Nanobody edits against a Fusobacterium acyl carrier protein

The target was acyl carrier protein from Fusobacterium: MTTYEKVLKIIKENELVDSEVEITPEKNLIFDLHFDSVKLMGLLFEIEQEFDISIINDTSNYKFFTVETIPDIVTLIDDLLL

The starting nanobody, numbered sequentially along its chain, was: EVQLVESGGGLVQAGGSLRLSCAASGFISNILQTTWYRQAPGKEREWVAAIFPDGGTVYADSVKGRFTISRDNSKNTVYLQMNSLKPEDTAVYYCNVLRLIGRREAEQYWGQGTQVTVSS

Co-folded model of the target and the binder:
Amino acid sequence: MTTYEKVLKIIKENELVDSEVEITPEKNLIFDLHFDSVKLMGLLFEIEQEFDISIINDTSNYKFFTVETIPDIVTLIDDLLL
Amino acid sequence: EVQLVESGGGLVQAGGSLRLSCAASGFISNILQTTWYRQAPGKEREWVAAIFPDGGTVYADSVKGRFTISRDNSKNTVYLQMNSLKPEDTAVYYCNVLRLIGRREAEQYWGQGTQVTVSS
Repeated sequence: MTTYEKVLKIIKENELVDSEVEITPEKNLIFDLHFDSVKLMGLLFEIEQEFDISIINDTSNYKFFTVETIPDIVTLIDDLLL
Repeated sequence: EVQLVESGGGLVQAGGSLRLSCAASGFISNILQTTWYRQAPGKEREWVAAIFPDGGTVYADSVKGRFTISRDNSKNTVYLQMNSLKPEDTAVYYCNVLRLIGRREAEQYWGQGTQVTVSS
């Protein structure tokens, strides 16, 4: 599975987006997918477990809090895994 | 430039309470979050709690139900109310402000820390 597919699976399995909303790469996490701060933190916690990376405790990874779309998150994950 | 100053730390017996403050010396625009971290001697820095512009709050499992983060925008101050303190809460507590400065670019502000010591 690609990094994008893994992130999408996390979002669906944790019901972070309303099932009536189509999830596409161009959609904005806040404005289109209706993430609030608590949901974004929950997503980041799940990403840490899935990819075995440190985001929340590692302050050098602050850019994860600036993301606007799912591909933005995917890019940051892939950069960390290199 | 703007400085963050933590205060409210001290020595307290287990089961006691303290309220930490994180005060900014001036206005900080475009805040993404304010976060409390703590670091005990010989240990890695640990995330404790965060508050967001939308009013959302998130807590580490180890403090959930005992600590409350809050904000007073009129005083440029974020608080950490710590109740039911345990010796394991002994640490230097640091406040961190993450500020958006451009498209997917951000800047961090750190305080100098305040010591919390919980005796048994």

All structures and effects on binding described here were computed, not measured.

Trial 1 made the edits L98->E and R103->G in CDR3, and predicted binding was much weaker than for the template, the best design so far. Binder L98 had packed against the target's Y62 and F65, while R103 had formed a salt bridge with target E68. The variant could not be placed reliably on the target. Putting a charge against aromatic rings and removing an ion pair could each have been costly.

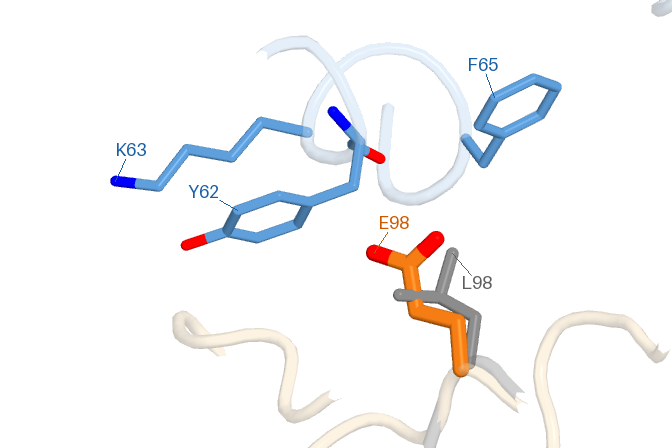
L98->E laid onto the template's pose, with the old side chain in gray, the new one in orange and target Y62, K63 and F65 in blue. Here and below, any dashes link polar atoms that lie close in one sampled model; some don't hold up in repeat predictions, and the text doesn't count them.

Trial 2 combined D54->E and G56->A in CDR2, giving weaker predicted binding. Binder D54 had hydrogen-bonded to both the side chain and the backbone of target S37, and the longer glutamate lost the backbone bond. Glycine 56 had grazed target S37 and V38, whereas alanine grazed only V38. Binder F52 also lost its packing on target M41, although R103 gained some on E68. The extra bulk may have nudged CDR2 out of position.

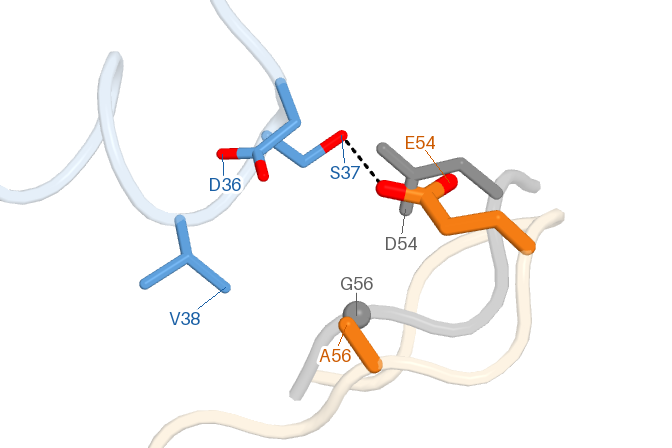
D54->E and G56->A with target D36, S37 and V38.

Trial 3 changed CDR3 with L100->P alone, and predicted binding fell sharply. The leucine had rested on target T66, but the proline made no lasting contact, and new packing between binder L32 and target F65 did not compensate. Proline has a shorter reach and restricts the backbone, so it may have altered the loop as well as removing a contact.

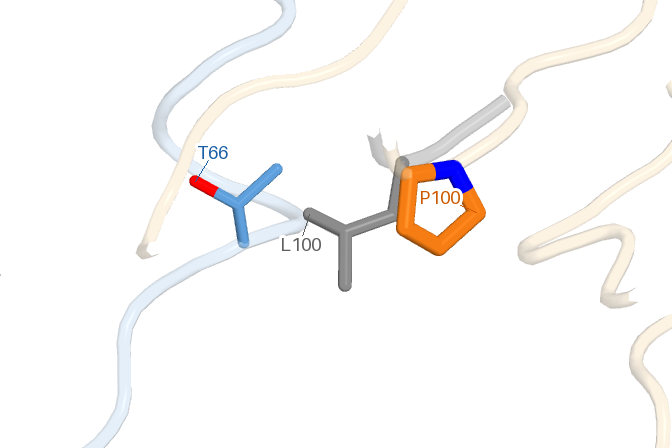
L100->P with target T66.

In trial 4, the CDR3 edits L98->F and E105->N made predicted binding much weaker. No dependable pose emerged. Binder E105 had no stable target contact in this template, which cast suspicion on the loss of L98 from its place against target Y62 and F65. Phenylalanine is hydrophobic too, but its rigid ring may have fitted poorly there. The two edits were not tested apart.

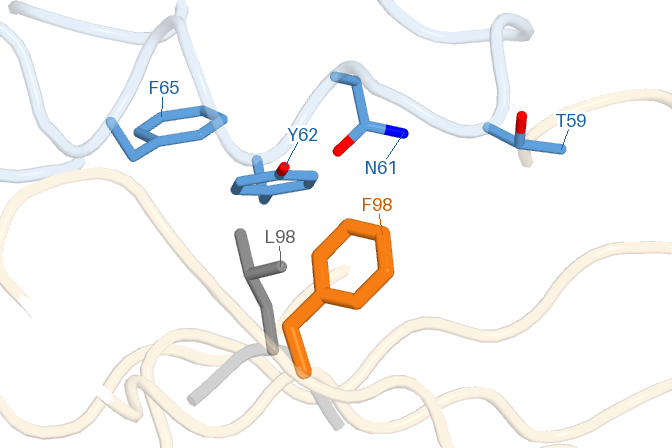
L98->F with target T59, N61, Y62 and F65.

Trial 5 introduced T57->N in CDR2, and predicted binding was stronger. Both threonine and asparagine only brushed target V38, while the nearby binder D54 gained packing against target S37. A small adjustment of the loop was possible, but the contacts did not clearly explain the gain. This variant became the template.

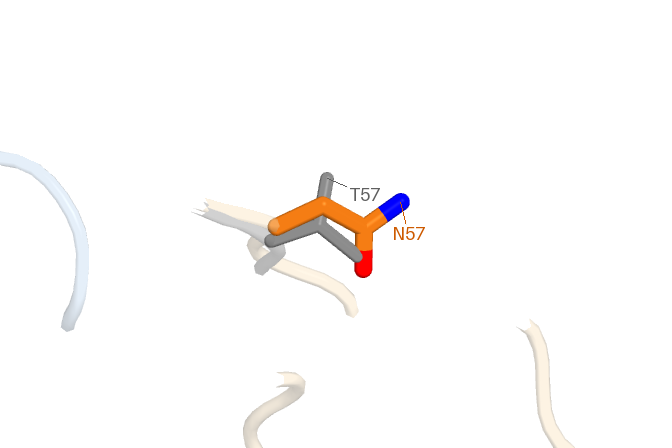
T57->N, with no target residue close enough to be drawn.

Trial 6 paired Q33->R in CDR1 with Q108->D in CDR3, and predicted binding dropped steeply. Binder Q33 had packed on target F65. Q108 had lain against target Y62 and hydrogen-bonded to the backbone of T59. The variant's placement was uncertain. Both edits brought charge to sites held by neutral side chains, and aspartate is shorter than glutamine and cannot ordinarily donate a hydrogen bond, so either could have been responsible.

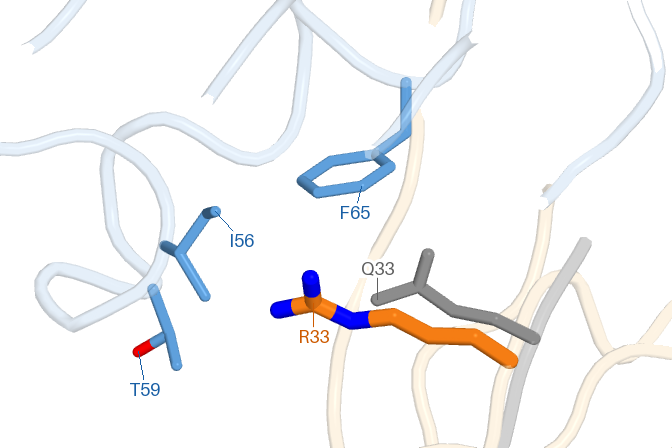
Q33->R with target I56, T59 and F65.

With D54->Y as the only edit of trial 7, predicted binding was far weaker. The binder's aspartate had packed against target S37 and hydrogen-bonded to its side chain and backbone, and with tyrosine no convincing complex was found. This isolated position 54 as a sensitive one. A compact carboxylate can accept hydrogen bonds from neighboring hydroxyl and amide groups, an arrangement that a large ring probably could not reproduce.

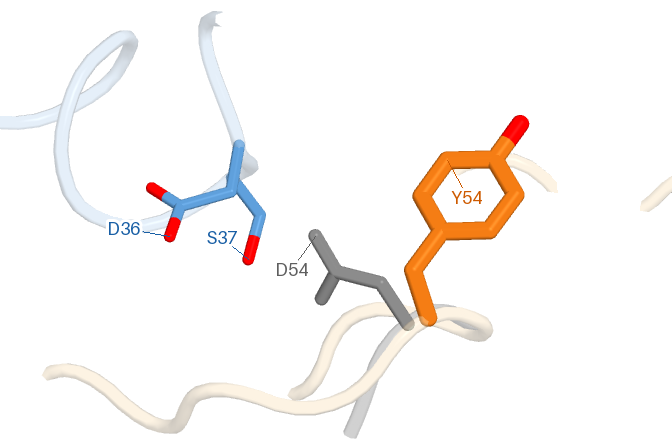
D54->Y laid onto the template's pose, with target D36 and S37.

Trial 8 made D54->A and Q108->V, which left predicted binding much weaker. The binder again had no reliable pose. Alanine had no polar group to offer target S37, and valine could not replace the glutamine side chain as a hydrogen-bonding partner near target T59, or match its reach along Y62. The loss of these polar groups was a plausible cause, though the share of each edit was unknown.

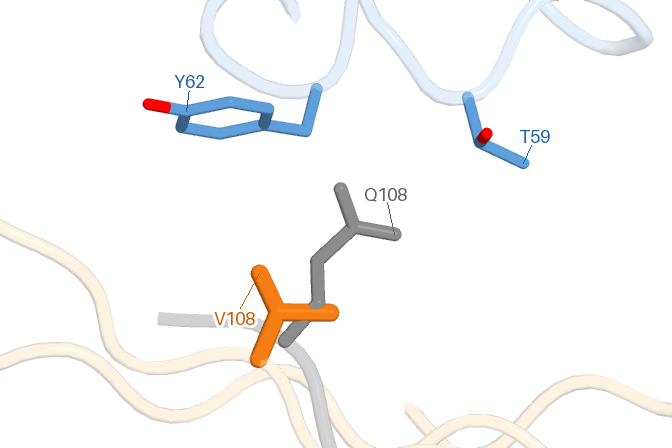
Q108->V laid onto the template's pose, with target T59 and Y62.

Trial 9 tested L98->R with E105->A, and the result was far weaker predicted binding. In this template, binder E105 formed a salt bridge with target K63, and L98 still lay against Y62 and F65. The variant had no trustworthy placement. Alanine removed the ion pair, while arginine put a long, charged side chain on an aromatic patch that presumably suited leucine better.

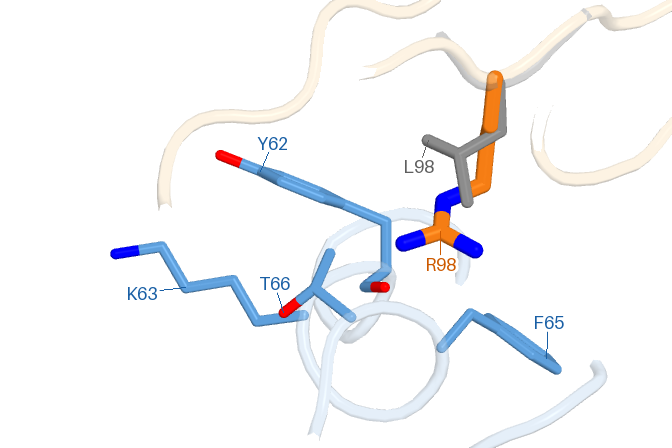
L98->R laid onto the template's pose, with target Y62, K63, F65 and T66.

In trial 10, the single CDR1 edit L32->Y weakened predicted binding greatly. The leucine had made only glancing contact with target F65 and T66, whereas tyrosine packed on F65 and hydrogen-bonded to its backbone. Elsewhere, however, packing was lost between binder Q33 and target F65, between D54 and target S37, and between R104 and target D72. The larger ring seemed to win its own contacts by disturbing the fit of the wider interface.

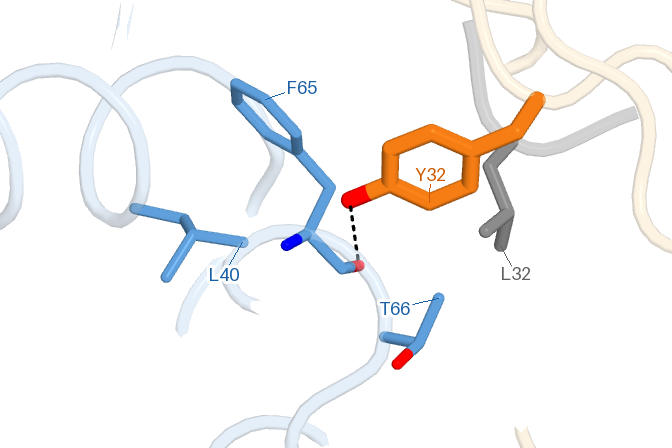
L32->Y with target L40, F65 and T66.

Trial 11 brought together F52->T in CDR2 and R104->K in CDR3, and predicted binding was much weaker. Binder F52 had covered target S37 and M41, and R104 had packed against target D72 and formed a salt bridge with it. No pose could be assigned with confidence. Threonine offered far less nonpolar surface than phenylalanine, and lysine kept the charge but lacked arginine's flat guanidinium group. Either change might have mattered.

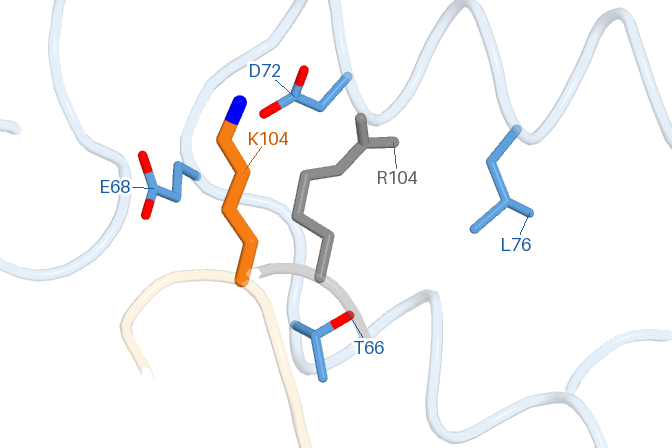
R104->K with target T66, E68, D72 and L76.

Trial 12 made Q33->F and N57->T, and predicted binding became far weaker. Binder Q33 had packed on target F65, while N57 had only skimmed V38. The variant's position on the target was unresolved. Threonine 57 had been compatible with a defined pose in the starting design, so the phenylalanine was the likelier cause, perhaps because its ring was too bulky beside target F65.

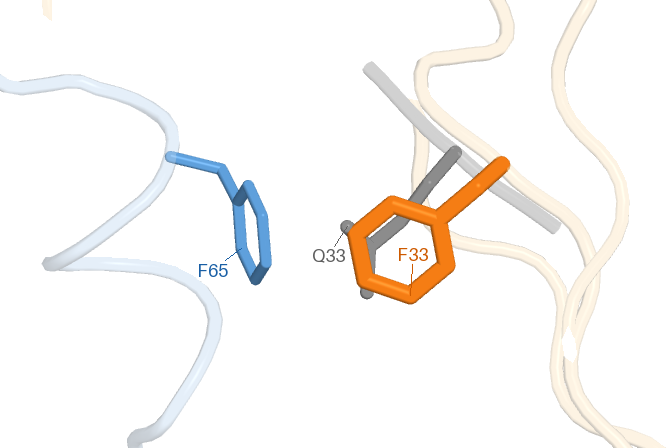
Q33->F with target F65.

The edits of trial 13, F52->W and D54->N, produced much weaker predicted binding. Both changed CDR2 residues that met target S37, and F52 had also packed on M41. Although the substitutions looked conservative, no reliable complex resulted. Tryptophan needs more room than phenylalanine, and asparagine exchanges one of aspartate's accepting oxygens for a donor group and loses the charge. This part of the interface may have tolerated little change in shape or hydrogen bonding.

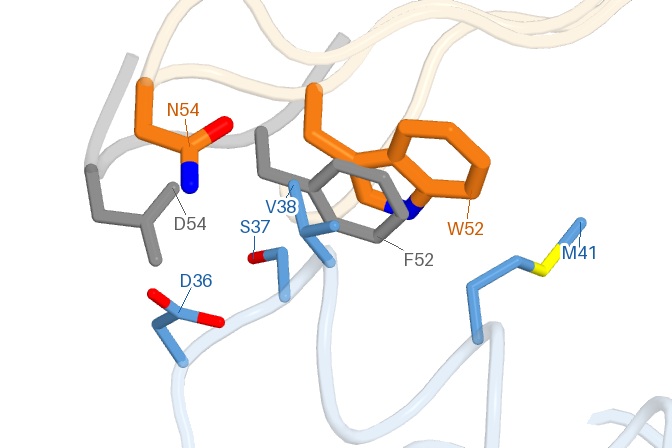
F52->W and D54->N with target D36, S37, V38 and M41.

Trial 14 shortened two CDR3 side chains with R104->S and Q108->G, and predicted binding declined sharply. The variant could not be positioned with any certainty. Serine could not maintain the arginine's salt bridge to target D72, and glycine had no side chain to lay against target Y62 or extend toward T59. CDR3 had probably lost support at both sites.

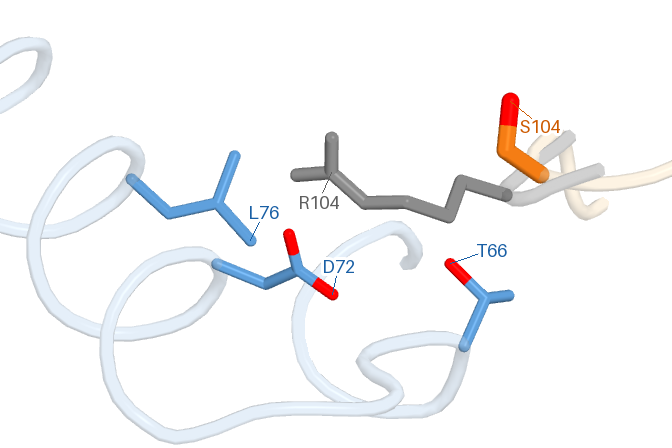
R104->S with target T66, D72 and L76.

Trial 15 returned to CDR1 with L32->D alone, and predicted binding was far weaker. The aspartate lost even the light contact that leucine had made with target F65 and T66. Binder F52 gained packing on F65, but D54 no longer packed on target S37, and E105 lost its salt bridge to target K63. Since tyrosine had also disturbed distant contacts, L32 may have helped to position the binder's loops despite touching the target so little.

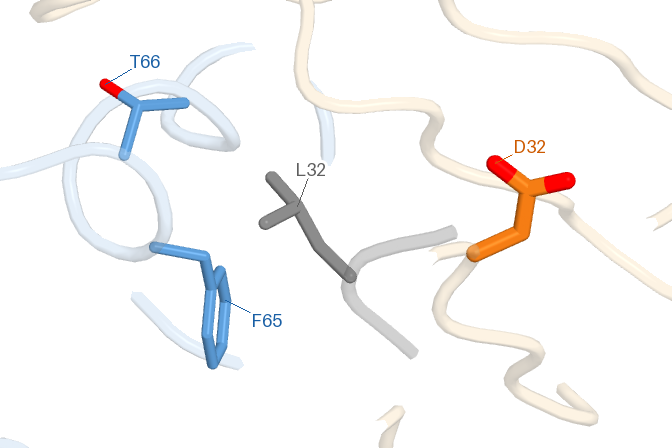
L32->D with target F65 and T66.

Trial 16 combined T34->M in CDR1 with V58->F in CDR2, and predicted binding grew stronger. Binder position 34 had no sustained target contact before or after. Valine 58 had packed on target V38, M41 and F45, and phenylalanine shifted this coverage to S37, V38 and M41. Binder W47 gained packing on target N57, and F52 on target F65. On the other hand, the salt bridge from binder E105 to target K63 was lost, and D54 came close to the like-charged target D36. The ring may have covered this largely nonpolar helical surface better, but an indirect contribution from M34 could not be excluded. Both edits entered the template.

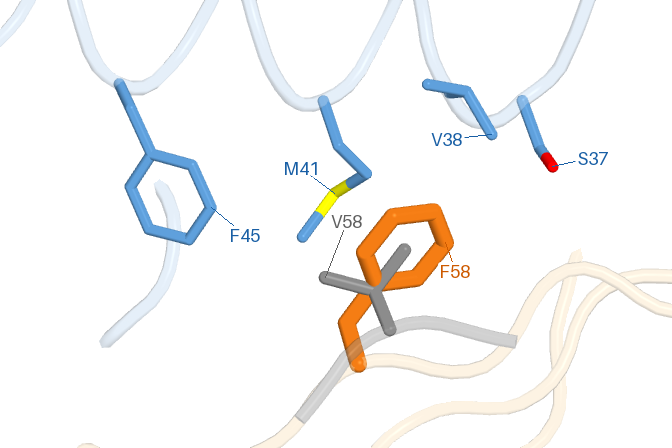
V58->F with target S37, V38, M41 and F45.

In trial 17, D54->R and R104->Y gave much weaker predicted binding. No credible pose remained. Arginine at binder position 54 might have been expected to relieve the repulsion from target D36, but it gave up the carboxylate that hydrogen-bonded to S37. Binder R104 had packed on target E68 and D72 and paired with D72's charge, which neutral tyrosine could not do. Any benefit near D36 was apparently outweighed.

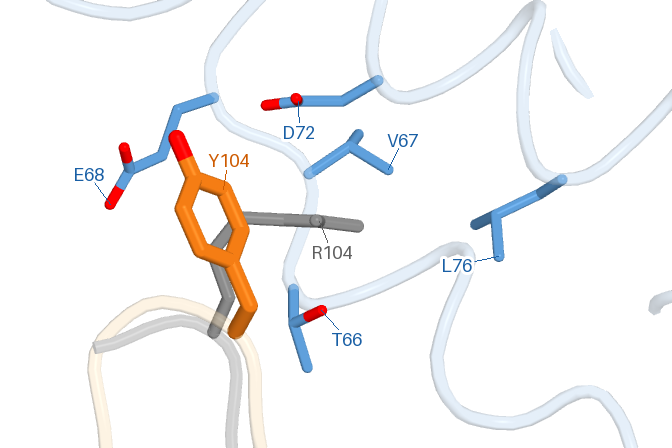
R104->Y laid onto the template's pose, with target T66, V67, E68, D72 and L76.

Trial 18 made Q33->M and N57->T, and predicted binding was stronger. Methionine packed on target F65 as glutamine had, and binder position 57 had no persistent contact with either side chain. Binder Y37, in the framework, gained a hydrogen bond to the backbone of target I56, and D54 was no longer close to target D36. Methionine is slim and flexible like glutamine but nonpolar, which could suit F65 better than the arginine or rigid phenylalanine tried earlier. Those variants carried other differences, however, and methionine was never tested alone. Both edits were carried forward, restoring the original T57.

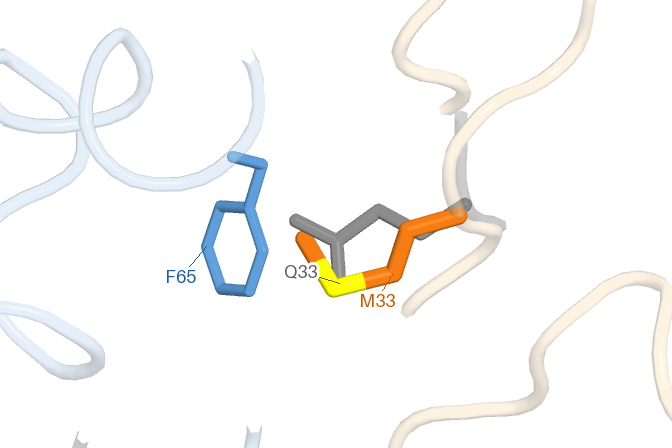
Q33->M with target F65.

Trial 19 paired F58->W with R103->H, and predicted binding was weaker. At binder position 58, tryptophan kept the packing on target V38 and M41 but traded S37 for F45, the same coverage that valine had given. Histidine 103 made a hydrogen bond to target E68 in place of the arginine's salt bridge. The shifted ring or the lost charge pairing could have accounted for the decline, and the template was retained.

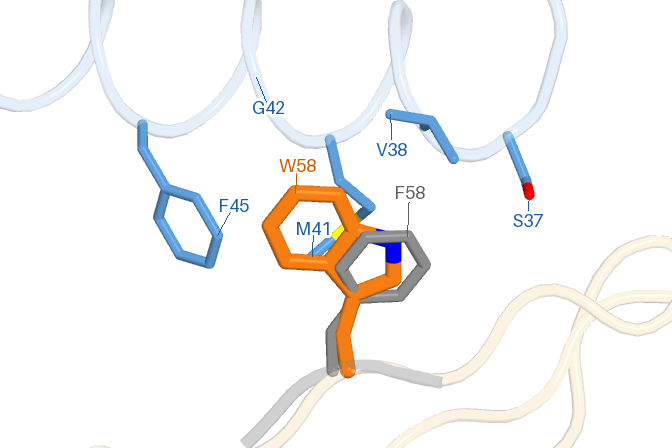
F58->W with target S37, V38, M41, G42 and F45.

The best design overall came from trial 18. It differed from the start by Q33->M, T34->M and V58->F, and had a confidently modelled interface and much stronger predicted binding.

Its sequence was: EVQLVESGGGLVQAGGSLRLSCAASGFISNILMMTWYRQAPGKEREWVAAIFPDGGTFYADSVKGRFTISRDNSKNTVYLQMNSLKPEDTAVYYCNVLRLIGRREAEQYWGQGTQVTVSS

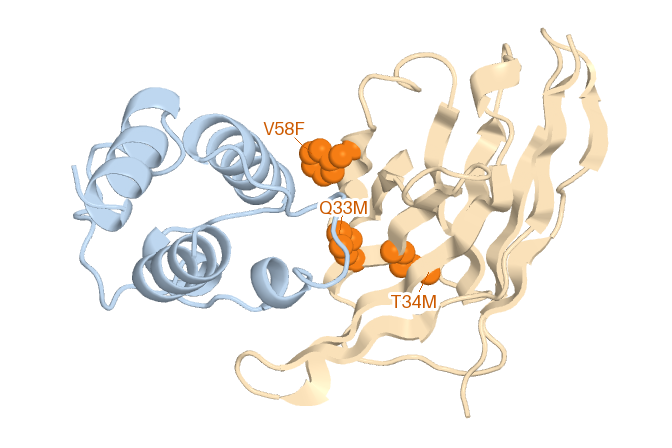
The whole final complex, with the target in pale blue, the binder in pale orange and the side chains that differ from the start as orange spheres.

Taken together, the predictions favored a binder that covered two largely nonpolar patches with side chains of well-matched size. On the target's helical surface from S37 to F45, these were the aromatic binder residues F52, F58 and framework W47. On target Y62, F65 and T66, they were the aliphatic M33, L98, L100 and A106, with L32 best left as leucine. Binder Y37, R45, W47 and W110 held the target's loop around I56, N57 and T59, although these framework positions were never varied.

Around those patches, the predictions favored specific polar partners: aspartate at binder position 54 for target S37, glutamine at 108 for target T59 and Y62, and arginines at 103 and 104 for the acidic target residues E68 and D72. Binder E105 also paired with target K63 in the best design, though that contact came and went. The predictions argued against replacing D54, putting proline at 100, placing charges or larger rings at 32, 33 or 98, and giving up the CDR3 arginines. That evidence was most direct at positions 32, 54 and 100, where edits were tested alone, and elsewhere it rested on paired edits.